# Reviewing an antibody Fv against an LprI-like domain

The binder covers a helical surface on a lysozyme inhibitor LprI-like N-terminal domain-containing protein from Enterobacterales. This surface mixes charged and polar side chains with exposed nonpolar ones.

Target sequence: MKKILIICLFSFAVSAREECNTITSSDQAHLCSFQKKDEISARLNKEYHLYINEIKKSYSSDVKLGNKLLDKVHLAQSEWMAYMNASCDIYAFQIEENSKSHTLAINHCVSEMSEKRIKEIAKMIENI

Starting Fv: VH: EVQLVESGGGLVQPGGSLRLSCAASGFTFSIYGMNWVRQAPGKGLEWVGQISTKRNSYTTHYAESVKGRFTISRDDSKNSLYLQMNSLKTEDTAVYYCARELPFPSPIDDYWGQGTTVTVSS VL: DIVMTQTPLSLSVTPGQPASISCKSSQSLLNFFPQNQLNWVLQKPGQSPQRLIYEASYRDSGVPDRFSGSGSGTDFTLKISRVEAEDVGVYYCMQSKNLFTFGQGTKLEIK

Folding the sequences together gives this model.
């Protein structure tokens, strides 16, 4: 009766991520720009959540003061987001909207600005 | 303590007008968008509308059911949010809540008021 | 307009047992970054609503870890691993991607 085949459960879900070390087509470049932007944006979101949580812990005995700091952190992140969006519109200004090239430029700009913001937030966490 | 306190509810006839207020304290009111949400007796929550911050030019948005009849405003110097309700209908009968809403990207907690009751009845 | 559909509309649960509530949106709730703009709100009897979960899976401060949110895009789930008497109330999903829309609500009761 049939041999039980041990199937390696290497899901290409791990490999479903596009290989972006060697880009050979415009479709691959477009997909890889989203993968990079998504990864960096997820890191930024995680760092921001860490900052909020560290403030809540550090100010647990003085919630009023902690809330004042959280208000400032909220304002700073909201203004940074608006600044990033406006800056990336400038960066991509001369590229036809709704083109793959425009999207790639936006994703690149967002990725670069987000990586810098991660470092800024990490420094703010150190200074709590 | 963060607090939101609604007031101005009451009994009004169909076609009438009413102005609700929401007094905010314990946070920097001017940097947060604000919402009105209502709940008819025995019914679920229904979003009424929102107002953005000065940074975003105090832009307002409304649910279709109230558009053209309701106006949201704020006075940041008084830490106050307002809902002007005109041409009231019986289906506007509800508890009205104000809520501080933090749009993306904020993991900061939201806060709701206790509500004020509006009854539109002949 | 984004339509939010909750199921079930009513739950009756024995204390200590799990509960699960589904929420489906008519459009993806992922934003550009990508973050799910989906919230879970609880209204306990006689109380104002309070948010439990934001960004589909993050708990607000003070929310017990027996509450968990999951899902992405259009399909979302709230789970309570062990229902307690204090968990009774109406649970709403709410999208915050484009304006705001609530689901119909799910009433949780204790058997």
């Amino acid at each position: 009766m049939k041999k039980i085949l041990i199937i390696c459960l290497f899901s290409f879900a791990v490999s479903a991520r596009e290989e972006c070390n060697t880009i050979t087509s415009s479709d691959q470049a477009h997909l890889c720009s989203f993968q990079k932007k998504d990864e960096i944006s997820a890191r930024l979101n995680k760092e921001y959540h860490l900052y909020i949580n560290e403030i809540k812990k550090s100010y647990s005995s003085d919630v009023k003061l902690g809330n004042k700091l959280l208000d400032k952190v909220h304002l700073a992140q909201s203004e940074w987001m608006a600044y990033m969006n406006a800056s990336c519109d400038i960066y991509a200004f001369q590229i036809e909207e709704n083109s793959k090239s425009h999207t790639l430029a936006i994703n690149h700009c967002v990725s670069e600005m987000s990586e810098k913001r991660i470092k800024e937030i990490a420094k703010m966490i150190e200074n709590i | 303590e963060v607090q939101l306190v609604e007031s101005g509810g009451g009994l009004v006839q169909p076609g009438g007008s009413l102005r609700l207020s929401c007094a905010a304290s314990g946070f920097t009111f001017s940097i947060y968008g604000m919402n009105w949400v209502r709940q008819a007796p025995g019914k679920g929550l229904e979003w009424v509308g929102q107002i953005s911050t000065k940074r975003n030019s105090y832009t307002t948005h409304y649910a279709e059911s109230v558009k053209g009849r309701f106006t949201i405003s704020r006075d940041d110097s008084k830490n106050s949010l307002y809902l002007q309700m005109n041409s009231l209908k019986t289906e506007d009968t509800a508890v009205y809540y104000c809520a501080r809403e933090l749009p993306f990207p904020s993991p900061i907690d939201d806060y709701w008021g206790q509500g004020t009751t509006v009854t539109v009845s002949s | 307009d984004i339509v939010m559909t909750q199921t079930p509309l009513s739950l009756s649960v024995t204390p200590g047992q799990p509960a699960s509530i589904s929420c489906k949106s008519s459009q993806s709730l992922l934003n550009f970054f990508p973050q799910n703009q989906l919230n879970w709100v609880l209204q306990k009897p006689g109380q104002s609503p309070q948010r439990l979960i934001y960004e589909a899976s993050y708990r607000d401060s003070g929310v017990p870890d027996r509450f968990s949110g999951s899902g992405s895009g259009t399909d979302f789930t709230l789970k309570i691993s062990r229902v307690e008497a204090e968990d009774v109330g109406v649970y709403y999903c709410m999208q915050s991607k484009n304006l705001f829309t609530f689901g119909q609500g799910t009433k949780l009761e204790i058997k």

Numbering runs sequentially along each chain. Binder residues carry VH or VL, and all others belong to the target. Every structure and effect on binding described here comes from computation, with no experiment behind it.

## The CDR-H3 loop and its flanks

Step 1 makes the swaps VH Tyr32→Lys + VH Pro107→Met + VL Phe32→Tyr. VH Tyr32 hydrogen-bonds to Asp71 and lies against it and His74, VH Pro107 rests on Tyr48, His49 and Ile52, and VL Phe32 covers Lys37 and Val110.

Predicted binding is weaker than for the starting design. The lysine forms a salt bridge with Asp71 but loses the ring's packing, and the methionine finds no stable partner. The new tyrosine keeps the old contacts and adds a hydrogen bond to Asn107, so the VH swaps seem the likelier cause.

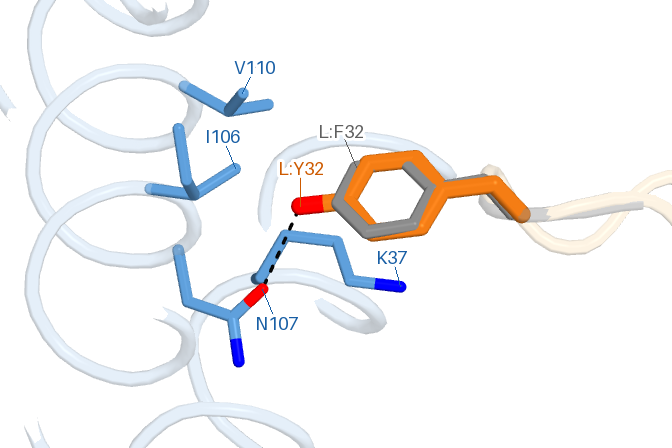
VL Phe32→Tyr is shown with the old side chain in gray, the new one in orange, and target Lys37, Ile106, Asn107 and Val110 in blue. Only one of the repeated predictions is pictured each time, with dashes for its possible hydrogen bonds; the discussion ignores those that don't recur across predictions.

Step 2 tries VH Pro103→Ser at a CDR-H3 position with no lasting target contact. Predicted binding is improved, and the swap enters the running best. The serine also stays off the target, while VH Leu102 loses its contact with His74. The contacts do not explain the gain, though removing proline's backbone constraint may let the loop settle differently.

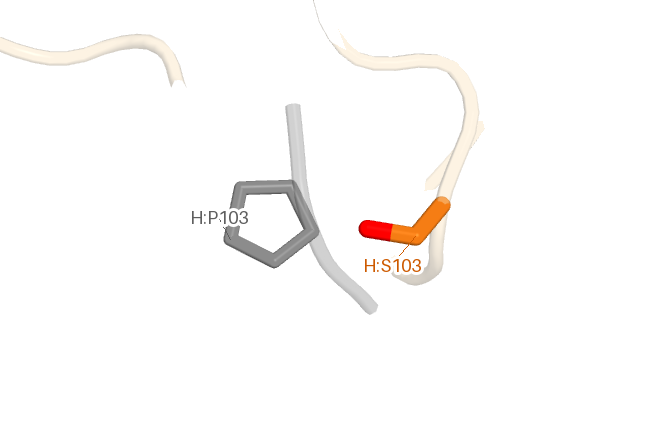
VH Pro103→Ser is shown with no target residue near enough to draw.

Step 3 combines VH Ile31→Ser + VL Tyr54→Gln + VL Tyr58→Asp. The isoleucine, in CDR-H1, lies against Asp71 and Leu75, while the tyrosines, one in the framework and one in CDR-L2, meet His49.

The modelled interaction gets much weaker, and no reliable bound arrangement emerges. Replacing packing side chains with smaller polar ones in separate areas may remove too much support, but no single swap can be blamed.

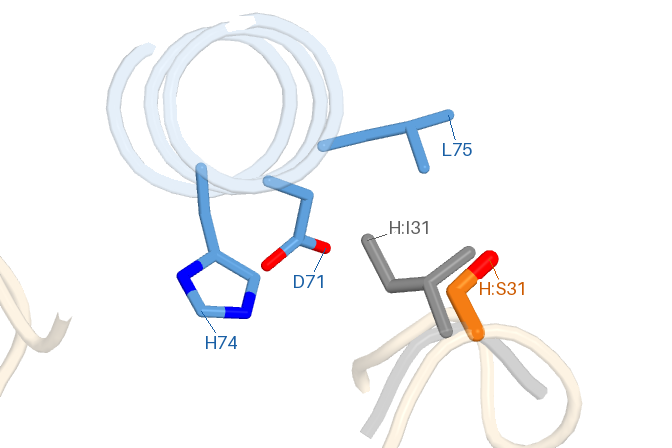
VH Ile31→Ser is overlaid on the earlier design's pose, beside target Asp71, His74 and Leu75.

## CDR-L1 and the patch around Ile52

In step 4, VL Phe32→Val replaces the CDR-L1 ring that covers Lys37 and Val110. Predicted binding is reduced. Valine keeps the backbone hydrogen bond to Lys37 but loses the packing, which suggests that a side chain here needs reach as well as nonpolar character.

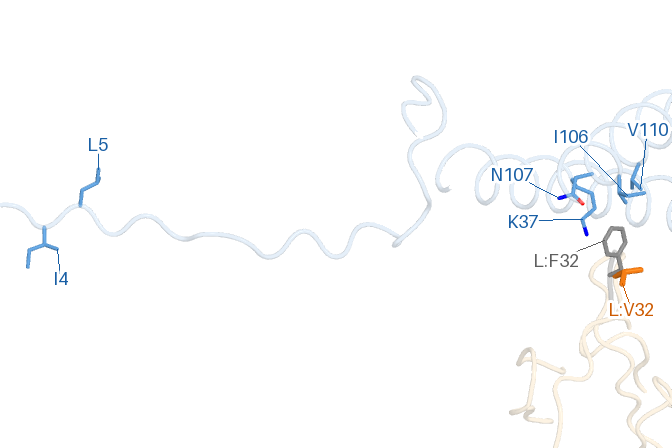
VL Phe32→Val appears with target Ile4, Leu5, Lys37, Ile106, Asn107 and Val110.

Step 5, VH Pro107→Phe, alters the residue resting on Tyr48, His49 and Ile52. This variant is expected to be a much weaker binder. The phenyl ring meets Tyr48, Ile52 and His74, while His49 trades its hydrogen bond with VL Glu55 for one with VL Tyr54. The added bulk may disturb the fit around His49.

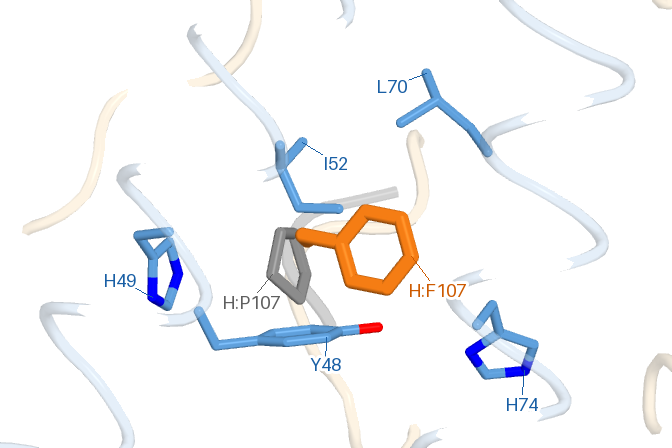
VH Pro107→Phe is drawn among target Tyr48, His49, Ile52, Leu70 and His74.

Step 6 makes VL Pro34→Ala, where CDR-L1 touches Asp38. Predicted binding is stronger, so the alanine joins VH Ser103 in the running best. It still touches Asp38. Elsewhere, VH Ile108 gains packing against Ile52 and Lys56, while VH Pro107 loses its hold on Tyr48, His49 and Ile52. A less constrained CDR-L1 may allow the Fv to seat itself differently.

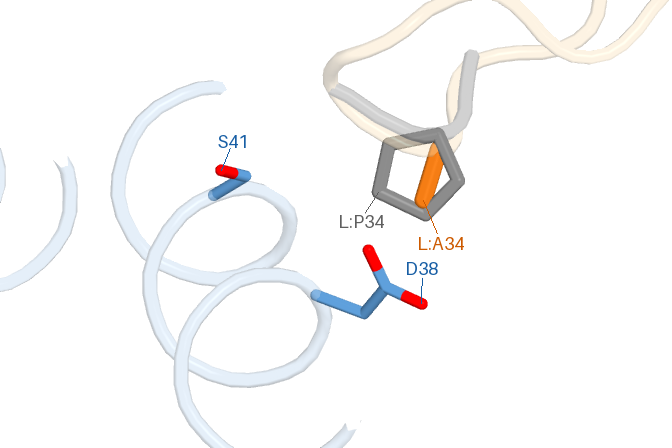
VL Pro34→Ala sits beside target Asp38 and Ser41.

## The VH loops around His74

Step 7 brings together VH Tyr32→Gly + VH Pro105→Gln + VH Ile108→Ala. The tyrosine engages Asp71 and His74, the proline lies on Gln77 and Met81, and the isoleucine nestles against Ile52, Lys56 and Leu70.

Predicted binding is greatly reduced. The glutamine makes a backbone hydrogen bond to His74, but the glycine has no stable contact and the alanine only grazes Asn67 and Asp71. The salt bridge from VH Asp109 to Lys56 also goes, as does the hydrogen bond from VL Glu55 to His49. These losses probably outweigh the new bond.

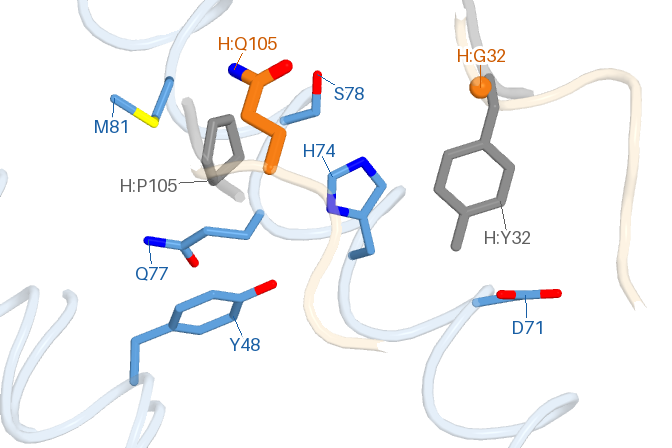
VH Pro105→Gln + VH Tyr32→Gly are shown with target Tyr48, Asp71, His74, Gln77, Ser78 and Met81.

Step 8 tests VH Tyr32→Arg + VH Ile108→Ala + VL Phe32→Ser. The tyrosine covers Asp71 and His74, the isoleucine Ile52, Lys56 and Leu70, and the phenylalanine Lys37 and Val110.

The modelled interaction gets far weaker. Arginine pairs with Asp71 and serine keeps the backbone bond to Lys37, but packing disappears at every swapped position. As in step 1, a salt bridge seems poor compensation for lost packing, perhaps because water competes for charged groups.

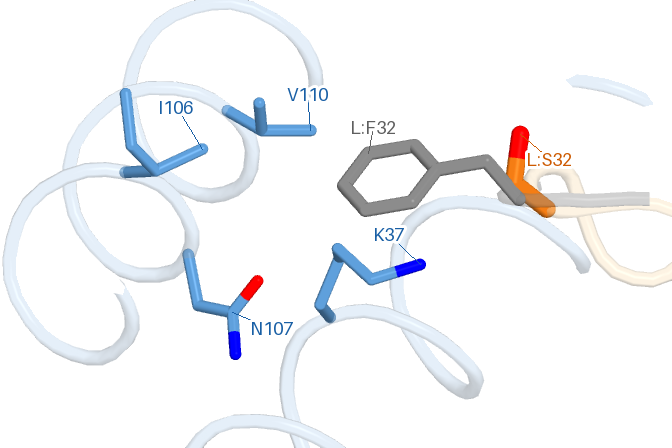
VL Phe32→Ser appears with target Lys37, Ile106, Asn107 and Val110.

In step 9, VH Pro107→Gly changes a residue that no longer has a steady target partner. Predicted binding is much weaker. Glycine makes no lasting contact either, but its neighbours rearrange. VH Pro105 leaves Gln77 and Met81 for His49, VH Phe104 picks up Tyr48 and Gln77, and VH Ile108 loses Ile52. With the present surrounding residues, the proline appears to hold the loop in shape.

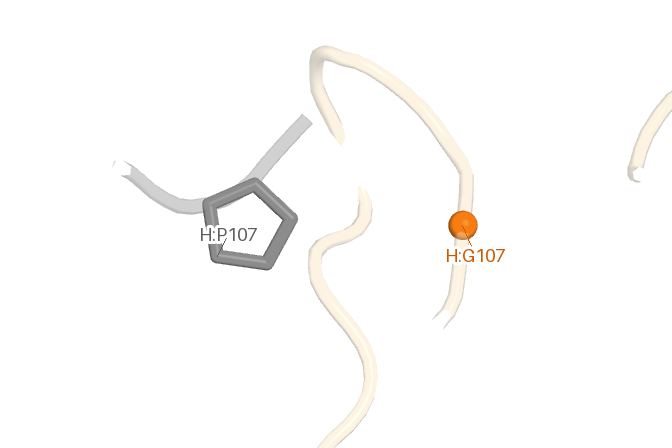
VH Pro107→Gly is shown with the old binder overlaid on the new pose and no target residue near enough to draw.

## Around His49 and Met81

Step 10, VL Tyr54→Trp, enlarges the framework ring lying against His49. The result is expected to be a far weaker binder. Tryptophan still meets His49, but VL Glu55 loses its hydrogen bond there, VH Pro105 leaves Met81, and VH Ile108 leaves Lys56. The larger ring plausibly crowds the junction of CDR-L2 and CDR-H3.

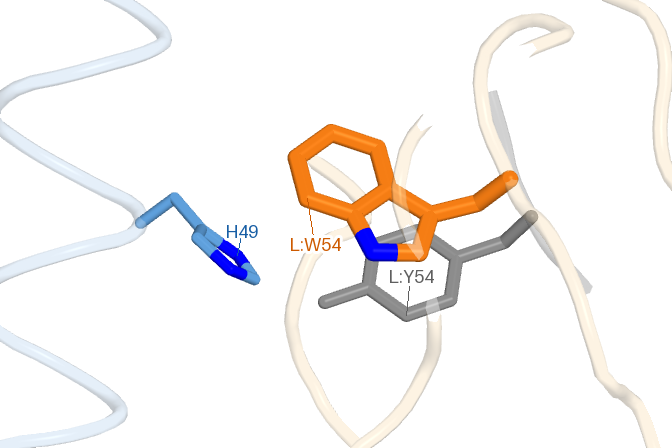
VL Tyr54→Trp is drawn next to target His49.

Step 11 makes VH Pro105→Tyr + VH Ile108→Asp + VL Gln35→Met. The proline touches Gln77 and Met81, the isoleucine touches Ile52, Lys56 and Leu70, and the glutamine lies against Asn45 and hydrogen-bonds to it.

Predicted binding is sharply reduced, and the Fv cannot be placed with confidence. A charge beside nonpolar Ile52 and Leu70, added bulk in the loop and loss of the amide facing Asn45 are all possible causes.

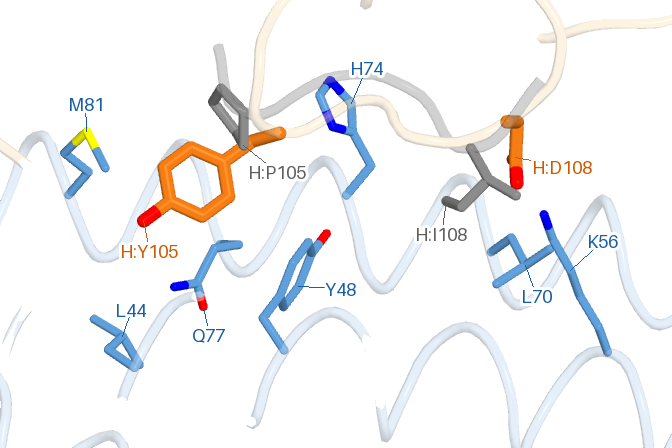
VH Pro105→Tyr + VH Ile108→Asp appear with target Leu44, Tyr48, Lys56, Leu70, His74, Gln77 and Met81.

Step 12 tries VH Phe104→Trp at the ring resting on Met81. Predicted binding is essentially unchanged, and the running best keeps phenylalanine. Tryptophan preserves the Met81 contact and adds a hydrogen bond to Asn45, which may only repay the cost of displacing water.

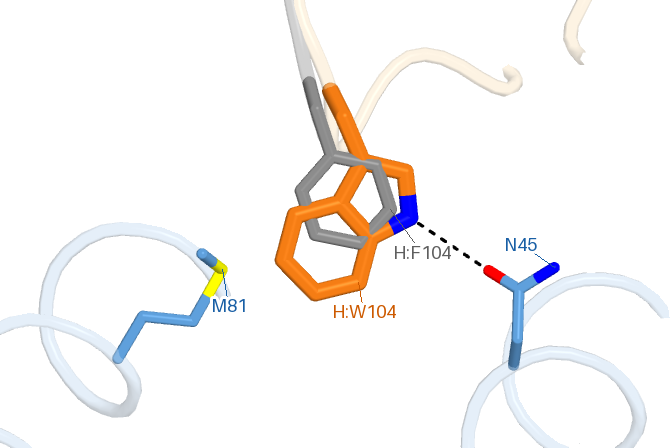
VH Phe104→Trp is shown beside target Asn45 and Met81.

In step 13, VL Tyr58→Ser replaces the CDR-L2 ring on His49. The modelled interaction stays about as strong, and the swap is not carried forward. Serine only brushes His49, and VH Pro105 loses contact with Gln77. This tyrosine's packing appears dispensable when removed alone.

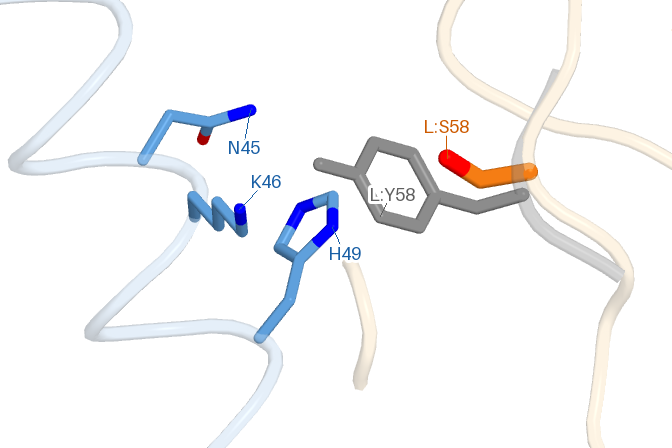
VL Tyr58→Ser appears with target Asn45, Lys46 and His49.

Step 14 combines VH Glu101→Leu + VH Pro107→Gly + VL Tyr54→Val. Neither VH residue has a stable target contact, while the tyrosine lies against His49.

Predicted binding is improved, and all three swaps enter the running best. Leucine stays off the target, glycine skims Tyr48, His49, Ile52 and Lys56, and valine just reaches His49. VH Phe104 gains packing against Asn45, and VH Ile108 exchanges Lys56 for His74.

The same glycine is strongly unfavorable alone in step 9, so its effect depends on its companions. A smaller framework residue and an uncharged loop base may let the more flexible CDR-H3 settle well, though their shares cannot be separated.

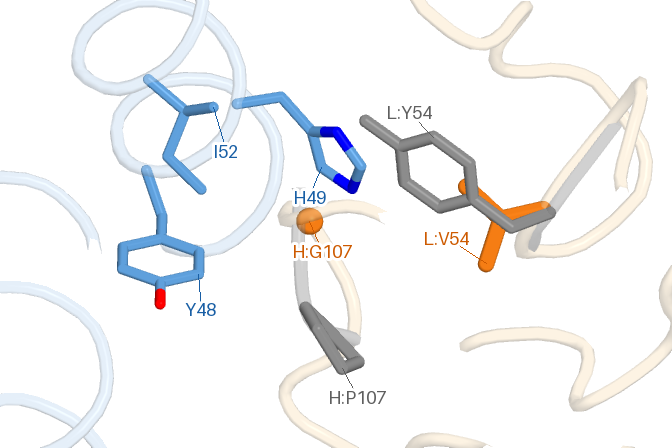
VH Pro107→Gly + VL Tyr54→Val are shown near target Tyr48, His49 and Ile52, with the old binder overlaid on the new pose.

## The acidic residues Asp71 and Glu79

Step 15 tests VH Tyr32→Arg + VH Arg55→Val + VL Tyr58→Arg. VH Tyr32 engages Asp71 and His74, VH Arg55 in CDR-H2 forms a salt bridge with Glu79, and VL Tyr58 meets His49.

Predicted binding is far weaker, with no dependable placement of the Fv. Losing the ring at Asp71 together with the charge pair at Glu79 may be responsible, but there are no reliable new contacts to check this against.

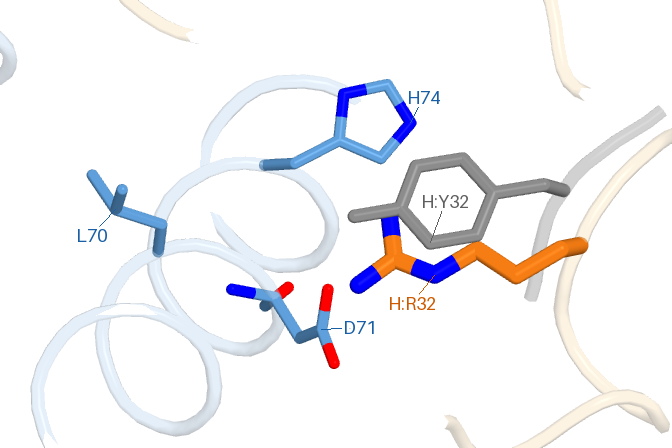
VH Tyr32→Arg is overlaid on the earlier design's pose, beside target Leu70, Asp71 and His74.

## The whole interface

The best design comes from step 14 and is expected to be a much stronger binder than the start. It carries VH Glu101→Leu + VH Pro103→Ser + VH Pro107→Gly + VL Pro34→Ala + VL Tyr54→Val.

Final Fv: VH: EVQLVESGGGLVQPGGSLRLSCAASGFTFSIYGMNWVRQAPGKGLEWVGQISTKRNSYTTHYAESVKGRFTISRDDSKNSLYLQMNSLKTEDTAVYYCARLLSFPSGIDDYWGQGTTVTVSS VL: DIVMTQTPLSLSVTPGQPASISCKSSQSLLNFFAQNQLNWVLQKPGQSPQRLIVEASYRDSGVPDRFSGSGSGTDFTLKISRVEAEDVGVYYCMQSKNLFTFGQGTKLEIK

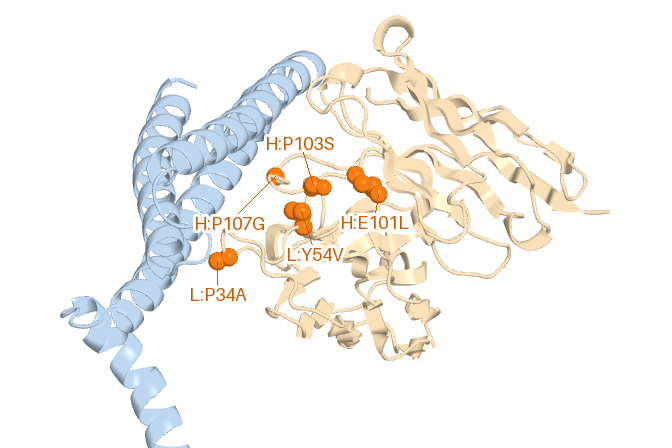
The final complex is shown with the target in pale blue, the binder in pale orange, and side chains that differ from the start as orange spheres.

The predictions favor keeping the main contacts while adjusting the residues that shape the loops. An aromatic ring at VL position 32 suits Lys37 and Val110, and either phenylalanine or tryptophan at VH position 104 suits Met81. Combined swaps suggest, less directly, keeping VH Tyr32 on Asp71 and His74, compact VH Pro105 on Gln77 and Met81, and nonpolar VH Ile108 on Ile52 and Leu70.

The best model also retains polar partners, none tested alone: VH Thr28 for Asp71, VH Arg55 for Glu79, VH Asp109 for Lys56, VL Gln35 for Asn45, and VL Glu55 for Asn45 and His49.

The predictions disfavor added bulk at VH position 107 or VL position 54, and trading several packing side chains for small or charged ones. They favor VH Ser103 and VL Ala34 over proline, but VH Gly107 only in the company of VH Leu101 and VL Val54.